Student: The target is a bacterial transcriptional regulator, with this sequence: MPEITRFYGIVIKMYFGDHLPPHFHAIYGEYVGMFNINTLEMIEGDLPKRAREMIIEWASKYQNELLDIWESQKFIRLPGLE

The starting minibinder is: QSAREEYEELKRIYEELKERAERIDSRRVREILERVDRLIDYVDNSNFDDDHLFVYVLQFRRLLRKLVEAMNQ

Structure prediction before any mutation:
């Protein structure tokens, strides 16, 4: 299961693609966004503003761990947003 | 319906819409067309399993809704 964490109805997933920068997906209901782990910018998709703000807050806190997961190709769950 | 089946159906719907959408003089419509084209190119040049493909199906659904909305402005 590629789920890294979930919080406030947001699900964070990582998959490994070999030609994109390190990224994760955030799913919120019917909305979905793809985020660059290094810049924390949304590469593609759309999400309500508050969901985007919570995702960026969470990802900034766990950015190093997200990069470690990406580099190791090993799924590890992370804490949600507190 | 599998994510692969839905993806192919969305592509068929998009191709029908694209013909009309390209004739609309709207920056917003053109920008959405570019986003859908990029999504299709990425998915078609990847080998995603159904779980992975499903996140792109969600993106595709959202983009087609936006396209129809923009075409109706």
């Amino acid at each position: 299961m590629p789920e890294i964490t979930r919080f406030y109805g947001i699900v964070i997933k990582m998959y490994f693609g070999d030609h994109l920068p390190p990224h994760f997906h955030a799913i919120y209901g019917e909305y979905v966004g793809m985020f660059n782990i290094n810049t924390l910018e949304m590469i593609e998709g759309d999400l309500p503003k508050r969901a985007r703000e919570m995702i960026i807050e969470w990802a900034s806190k766990y950015q190093n761990e997200l990069l470690d997961i990406w580099e190791s190709q090993k799924f590890i769950r992370l804490p949600g947003l507190e | 319906q599998s994510a692969r089946e839905e993806y192919e159906e969305l592509k068929r719907i998009y191709e029908e819409l694209k013909e009309r959408a390209e004739r609309i003089d709207s920056r917003r419509v053109r920008e959405i067309l570019e986003r859908v084209d990029r999504l299709i190119d990425y998915v078609d040049n990847s080998n995603f399993d159904d779980d992975h493909l499903f996140v792109y199906v969600l993106q595709f659904r959202r983009l087609l809704r936006k396209l129809v909305e923009a075409m109706n402005q």

Tutor: Every structure and every verdict on binding here comes from computation, not measurement.

Student: The first trial is R62S. In the binder's third helix, R62 rests against target Y31 and forms a salt bridge with target D46. What happens?

Tutor: The edit is predicted to improve binding, so this design becomes the template, the best so far and the basis for further edits. S62 only grazes target G45 and D46, but binder R65 switches from target E30 to D46, and binder L58 and L63 settle against target E30 and E44, respectively. A small residue may let its neighbors fit better.

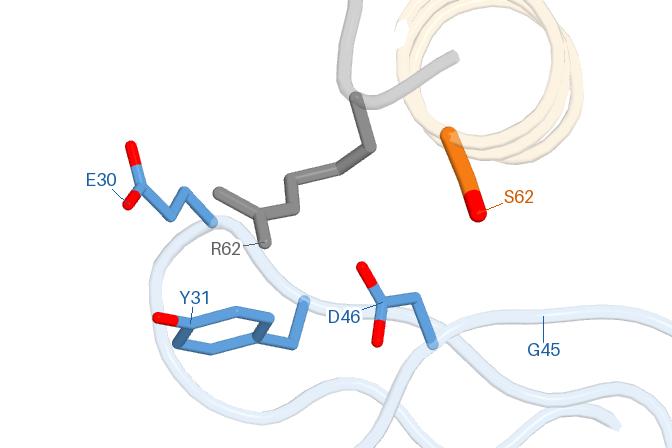
R62S beside target E30, Y31, G45 and D46, with the old side chain gray, the new one orange and target residues blue. Throughout, dashed lines are the polar contacts of just the one model drawn; the discussion ignores those that don't recur across predictions.

Student: Binder V55, in the same helix, lies against target Y15 and H25. How does V55T fare?

Tutor: It is predicted to impair binding and is dropped. Threonine touches the same rings, so the cost may come from burying a hydroxyl where a methyl group was.

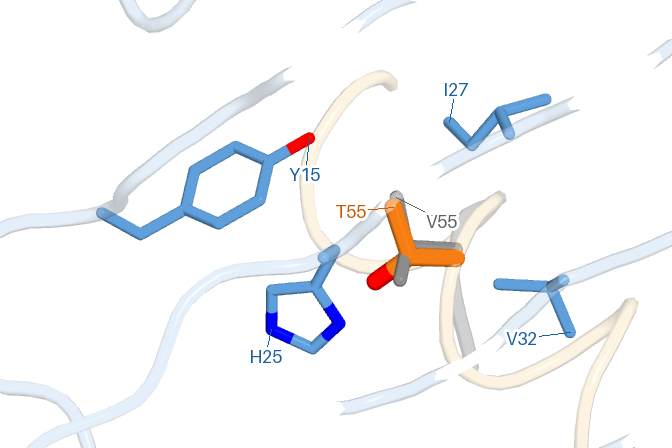
V55T among target Y15, H25, I27 and V32.

Student: A turn earlier, binder H52 touches target Y15 and hydrogen bonds to target D18. What about H52W?

Tutor: This is predicted to be very damaging, so H52 stays. The binder can no longer be placed reliably, perhaps because tryptophan is too bulky here.

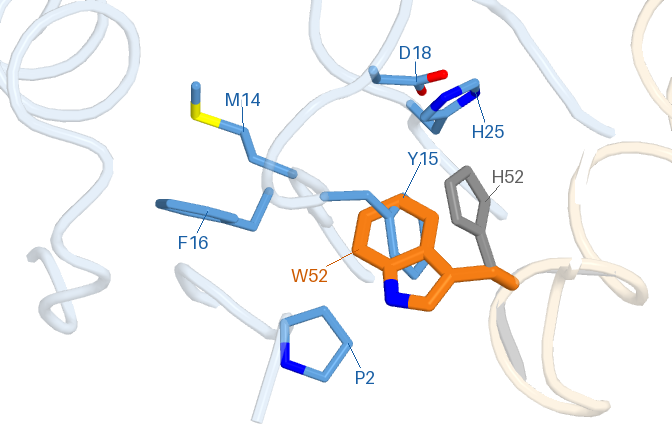
H52W laid onto the earlier design's pose, near target Y15, F16 and D18.

Student: Suppose H52K replaces that histidine beside target Y15 and D18, while V68E changes a third-helix valine with no steady target contact?

Tutor: Together they are predicted to destabilize the complex severely, and the template is unchanged. No trustworthy arrangement emerges, and this trial alone cannot assign the blame to either edit.

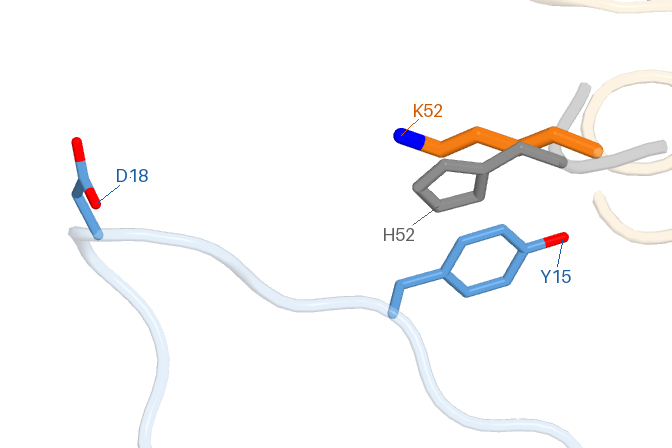
H52K near target Y15 and D18.

Student: And H52K with V55T, changing both that histidine and the valine against target Y15 and H25?

Tutor: This pair is predicted to stabilize the complex, and both edits enter the template. K52 lies along target Y15, while T55 hydrogen bonds to Y15, still touches H25 and reaches I27. Binder Y56 gains contact with target H25 and M34 but loses hydrogen bonds to D18 and H19. Since V55T alone is unfavorable, lysine appears helpful alongside threonine, which casts suspicion on V68E in the previous trial.

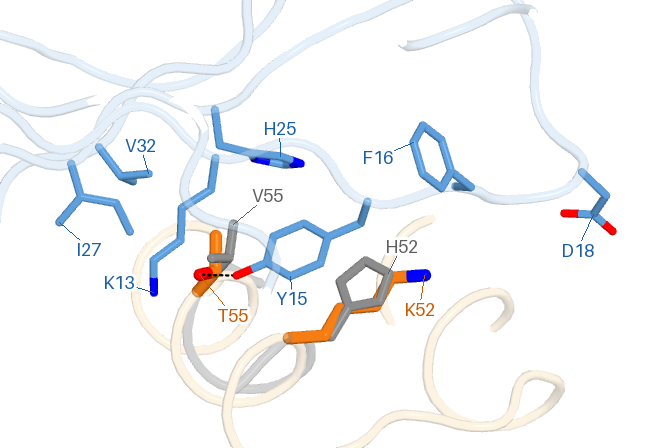
H52K and V55T with target Y15, D18, H25 and I27.

Student: Binder L58, midway along the third helix, nestles against target I27, E30 and V32. What does L58F do?

Tutor: It is predicted to impair binding sharply, so leucine stays. With no dependable model of the complex, I can only suggest that a rigid ring fits this patch less well than a branched aliphatic chain.

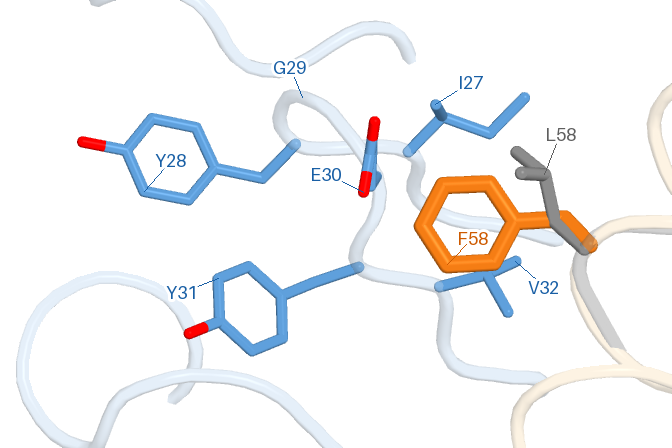
L58F superimposed on the earlier design's pose, by target I27, E30 and V32.

Student: Binder K52 now leans on target Y15. How about K52W?

Tutor: The edit is predicted to be highly damaging and is discarded. Tryptophan again leaves the binder's placement uncertain, consistent with too little room for it.

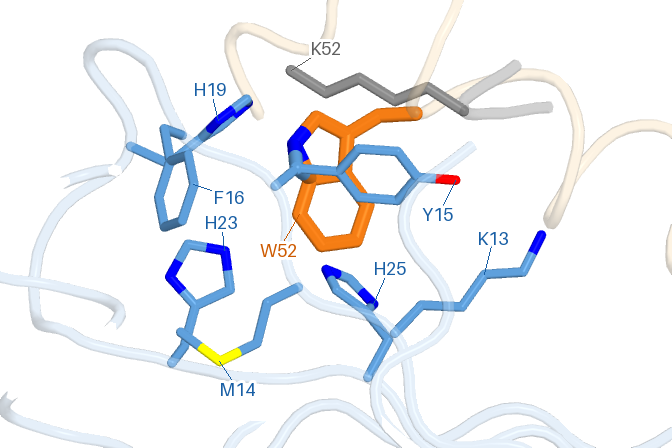
K52W amid target K13, Y15, F16 and H25.

Student: E69, late in the binder's third helix, has no lasting contact with the target. What comes of E69R?

Tutor: The charge reversal is predicted to be advantageous and is carried forward. R69 has no steady partner either, but binder K52 gains a salt bridge to target D18, binder Y56 hydrogen bonds to D18, and binder Y42 bonds to the backbone of target H19. Direct contacts at position 69 don't explain this. Added positive charge may suit a target face bearing E30, E44 and D46.

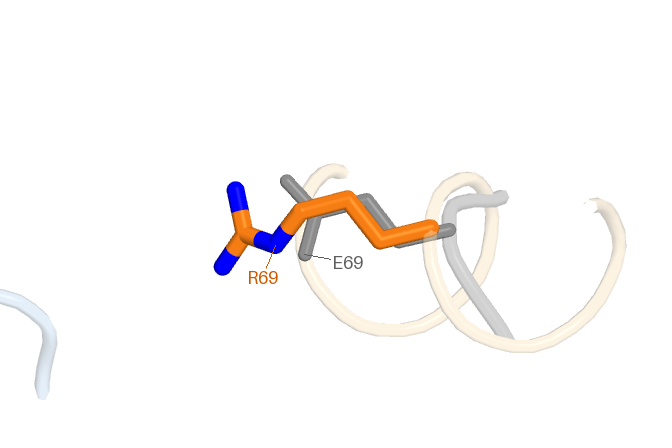
E69R, with no target residue near enough to draw.

Student: K52 now touches target Y15 and pairs with target D18. What if K52H restores the histidine?

Tutor: That is predicted to destabilize the complex markedly, so lysine remains. Histidine touches both target residues and hydrogen bonds to D18, but the salt bridge goes. Binder D51 also parts from target P2, and binder T55 from target I27. A shorter, mostly neutral side chain may seat this region less well.

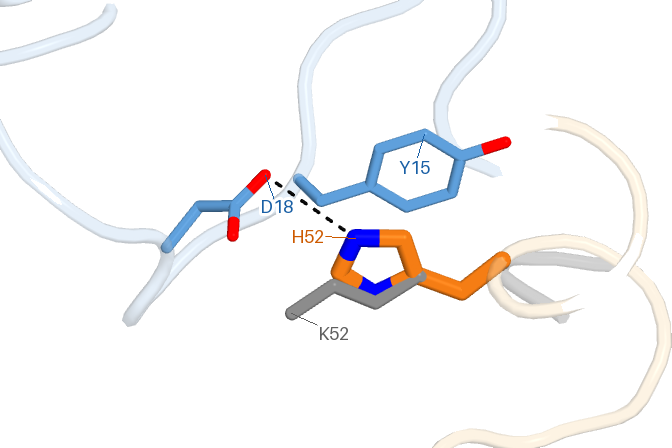
K52H next to target Y15 and D18.

Student: And K52Y, replacing the same lysine by target Y15 and D18?

Tutor: Tyrosine is predicted to impair binding greatly and is not kept. No convincing bound structure results. As with tryptophan, added bulk and lost charge are plausible causes.

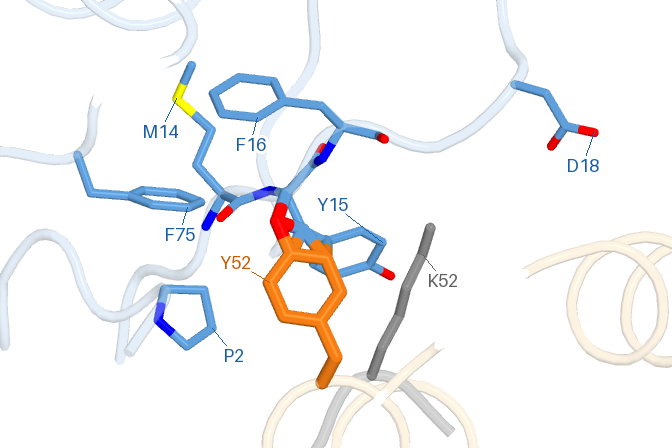
K52Y surrounded by target P2, Y15, D18 and F75.

Student: Binder R65, in the third helix, forms a salt bridge with target D46. What follows from R65N?

Tutor: It is predicted to be severely damaging, and the template keeps arginine. Asparagine finds no steady partner, and binder Y42 and Y56 lose hydrogen bonds to target H19 and D18, respectively. Engaging D46 from here probably takes length and positive charge.

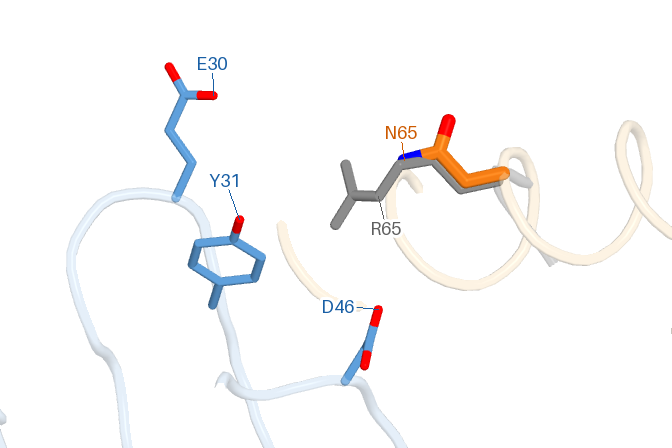
R65N with target E30, Y31 and D46.

Student: Binder Q59 sits in the middle of that helix against target V32. How does Q59H turn out?

Tutor: It is predicted to improve binding and joins the template. H59 retains target V32, adds G33 and M34, and hydrogen bonds to target H25. Its ring seems to cover more of the strand while offering a polar nitrogen to the neighboring histidine.

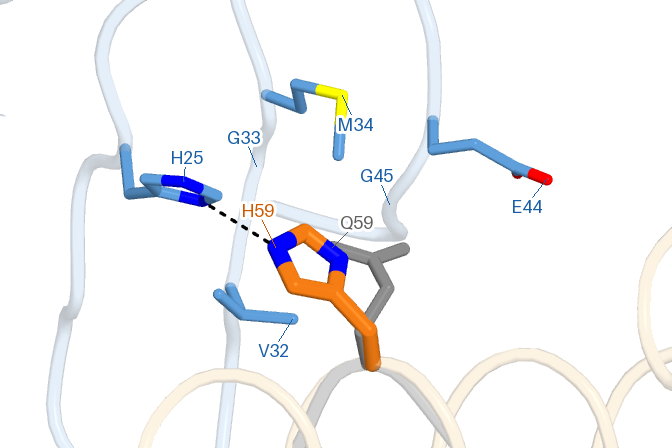
Q59H facing target H25, V32, G33 and M34.

Student: Binder D51 forms a salt bridge with target K13, hydrogen bonds to Y15 and touches P2. Binder T55 bonds to target Y15 and contacts H25 and I27. What about D51F with T55L?

Tutor: The combination is predicted to destabilize the complex strongly, so neither edit is adopted. F51 merely brushes target M1 and Y15, and L55 keeps the packing without the hydrogen bond. Binder K52 also loses its bridge to target D18. Dismantling this polar network probably explains the result, though the edits' shares cannot be separated.

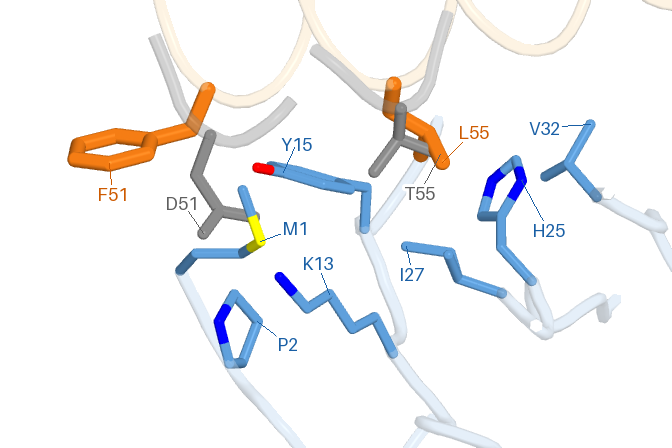
D51F and T55L near target P2, K13, Y15, H25 and I27.

Student: Farther along the helix, binder K66 pairs with target E44 and hydrogen bonds to the backbone of target G45. What is the effect of K66T?

Tutor: It is predicted to be tolerated, with essentially no change, and the template retains K66. Threonine makes no persistent contact, suggesting that the lysine's interactions add little overall, perhaps because water competes for them.

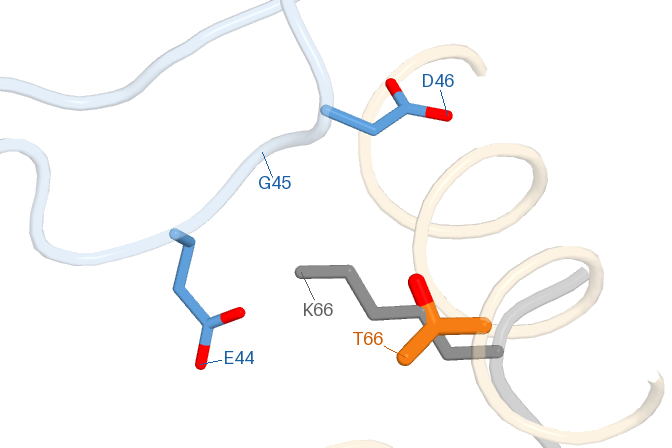
K66T alongside target E44, G45 and D46.

Student: One turn back, binder L63 rests on target E44. And L63Y?

Tutor: This edit is predicted to impair binding substantially and is set aside. Tyrosine has no steady target contact. Although hydrogen bonds appear elsewhere, the binder's second helix loses the R35 salt bridge to target E44 and the Y42 bonds to target D18 and H19. The larger ring may shift how the binder sits.

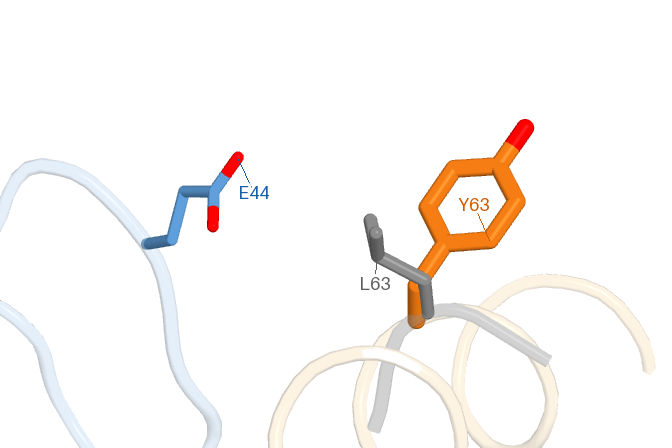
L63Y near target E44.

Student: What about K52Q with T55V? The lysine contacts target Y15 and D18, and the threonine contacts target Y15, H25 and I27.

Tutor: The pair is predicted to be damaging, so the template stands. Both new residues still touch target Y15, but the salt bridge to D18, the hydrogen bond to Y15 and the contact with I27 vanish. Binder Y42 and Y56 also lose hydrogen bonds to the target's D18–H19 loop. Either edit could contribute.

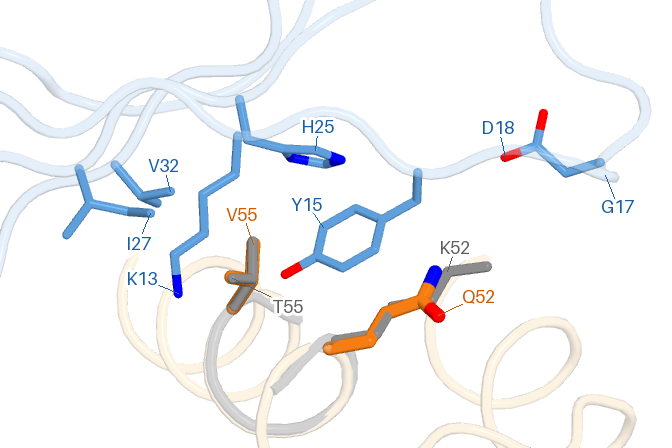
K52Q and T55V among target Y15, D18, H25 and I27.

Student: How does K52R fare, given that the lysine lies on target Y15 and bridges to target D18?

Tutor: Arginine is predicted to destabilize the complex greatly and is not retained. It preserves both contacts and adds a hydrogen bond to the backbone of target F16. However, binder R35 loses its bridge to target E44, and binder Y42 its bonds to target D18 and H19. Charge alone seems insufficient, and the broader tip may displace the binder.

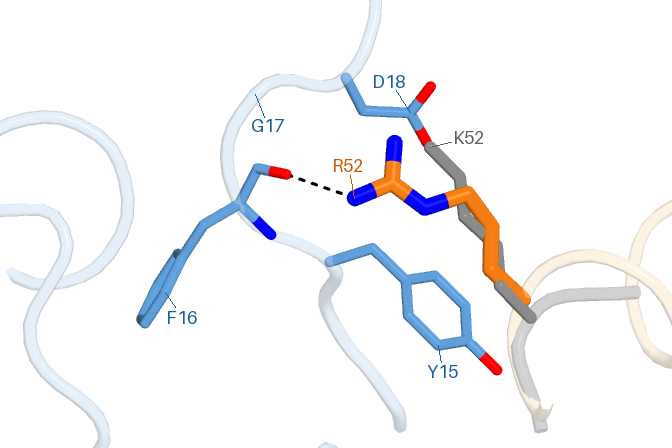
K52R beside target Y15, F16, G17 and D18.

Student: Which design is best overall?

Tutor: The template carrying H52K, V55T, Q59H, R62S and E69R. It is predicted to bind far better than the starting design, with a confidently modelled interface. Its sequence is: QSAREEYEELKRIYEELKERAERIDSRRVREILERVDRLIDYVDNSNFDDDKLFTYVLHFRSLLRKLVRAMNQ

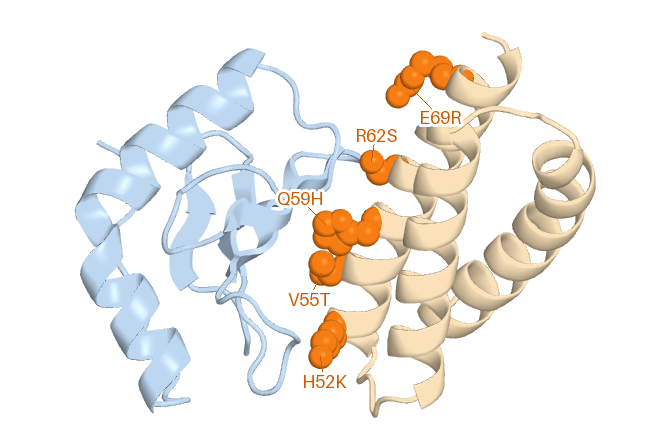
The whole final complex, with the target pale blue, the binder pale orange and side chains that differ from the start as orange spheres.

Student: So what does this target want from a binder?

Tutor: The predictions favor a helix lying across the target's strands, with polar anchors on the flanking loops. At one end, binder D51 pairs with target K13, binder K52 pairs with target D18, and both engage target Y15. Threonine at binder position 55 is favored together with K52, but not with H52.

In the middle, they favor aliphatic binder L58 against target I27 and V32, and the rings of binder Y56 and H59 by target H25 and M34. Near the target's acidic E44–D46 loop, they favor a small S62, an aliphatic L63 and a long, positive R65, with R69 adding charge from a distance and K66 appearing dispensable. The binder's second helix contributes R35 and Y42, though no trial edits them.

The predictions argue against aromatic residues or arginine at 52, larger rings at 58 and 63, a short neutral residue at 65, and making 51 and 55 hydrophobic together. They also suggest judging each new contact against what the rest of the interface loses.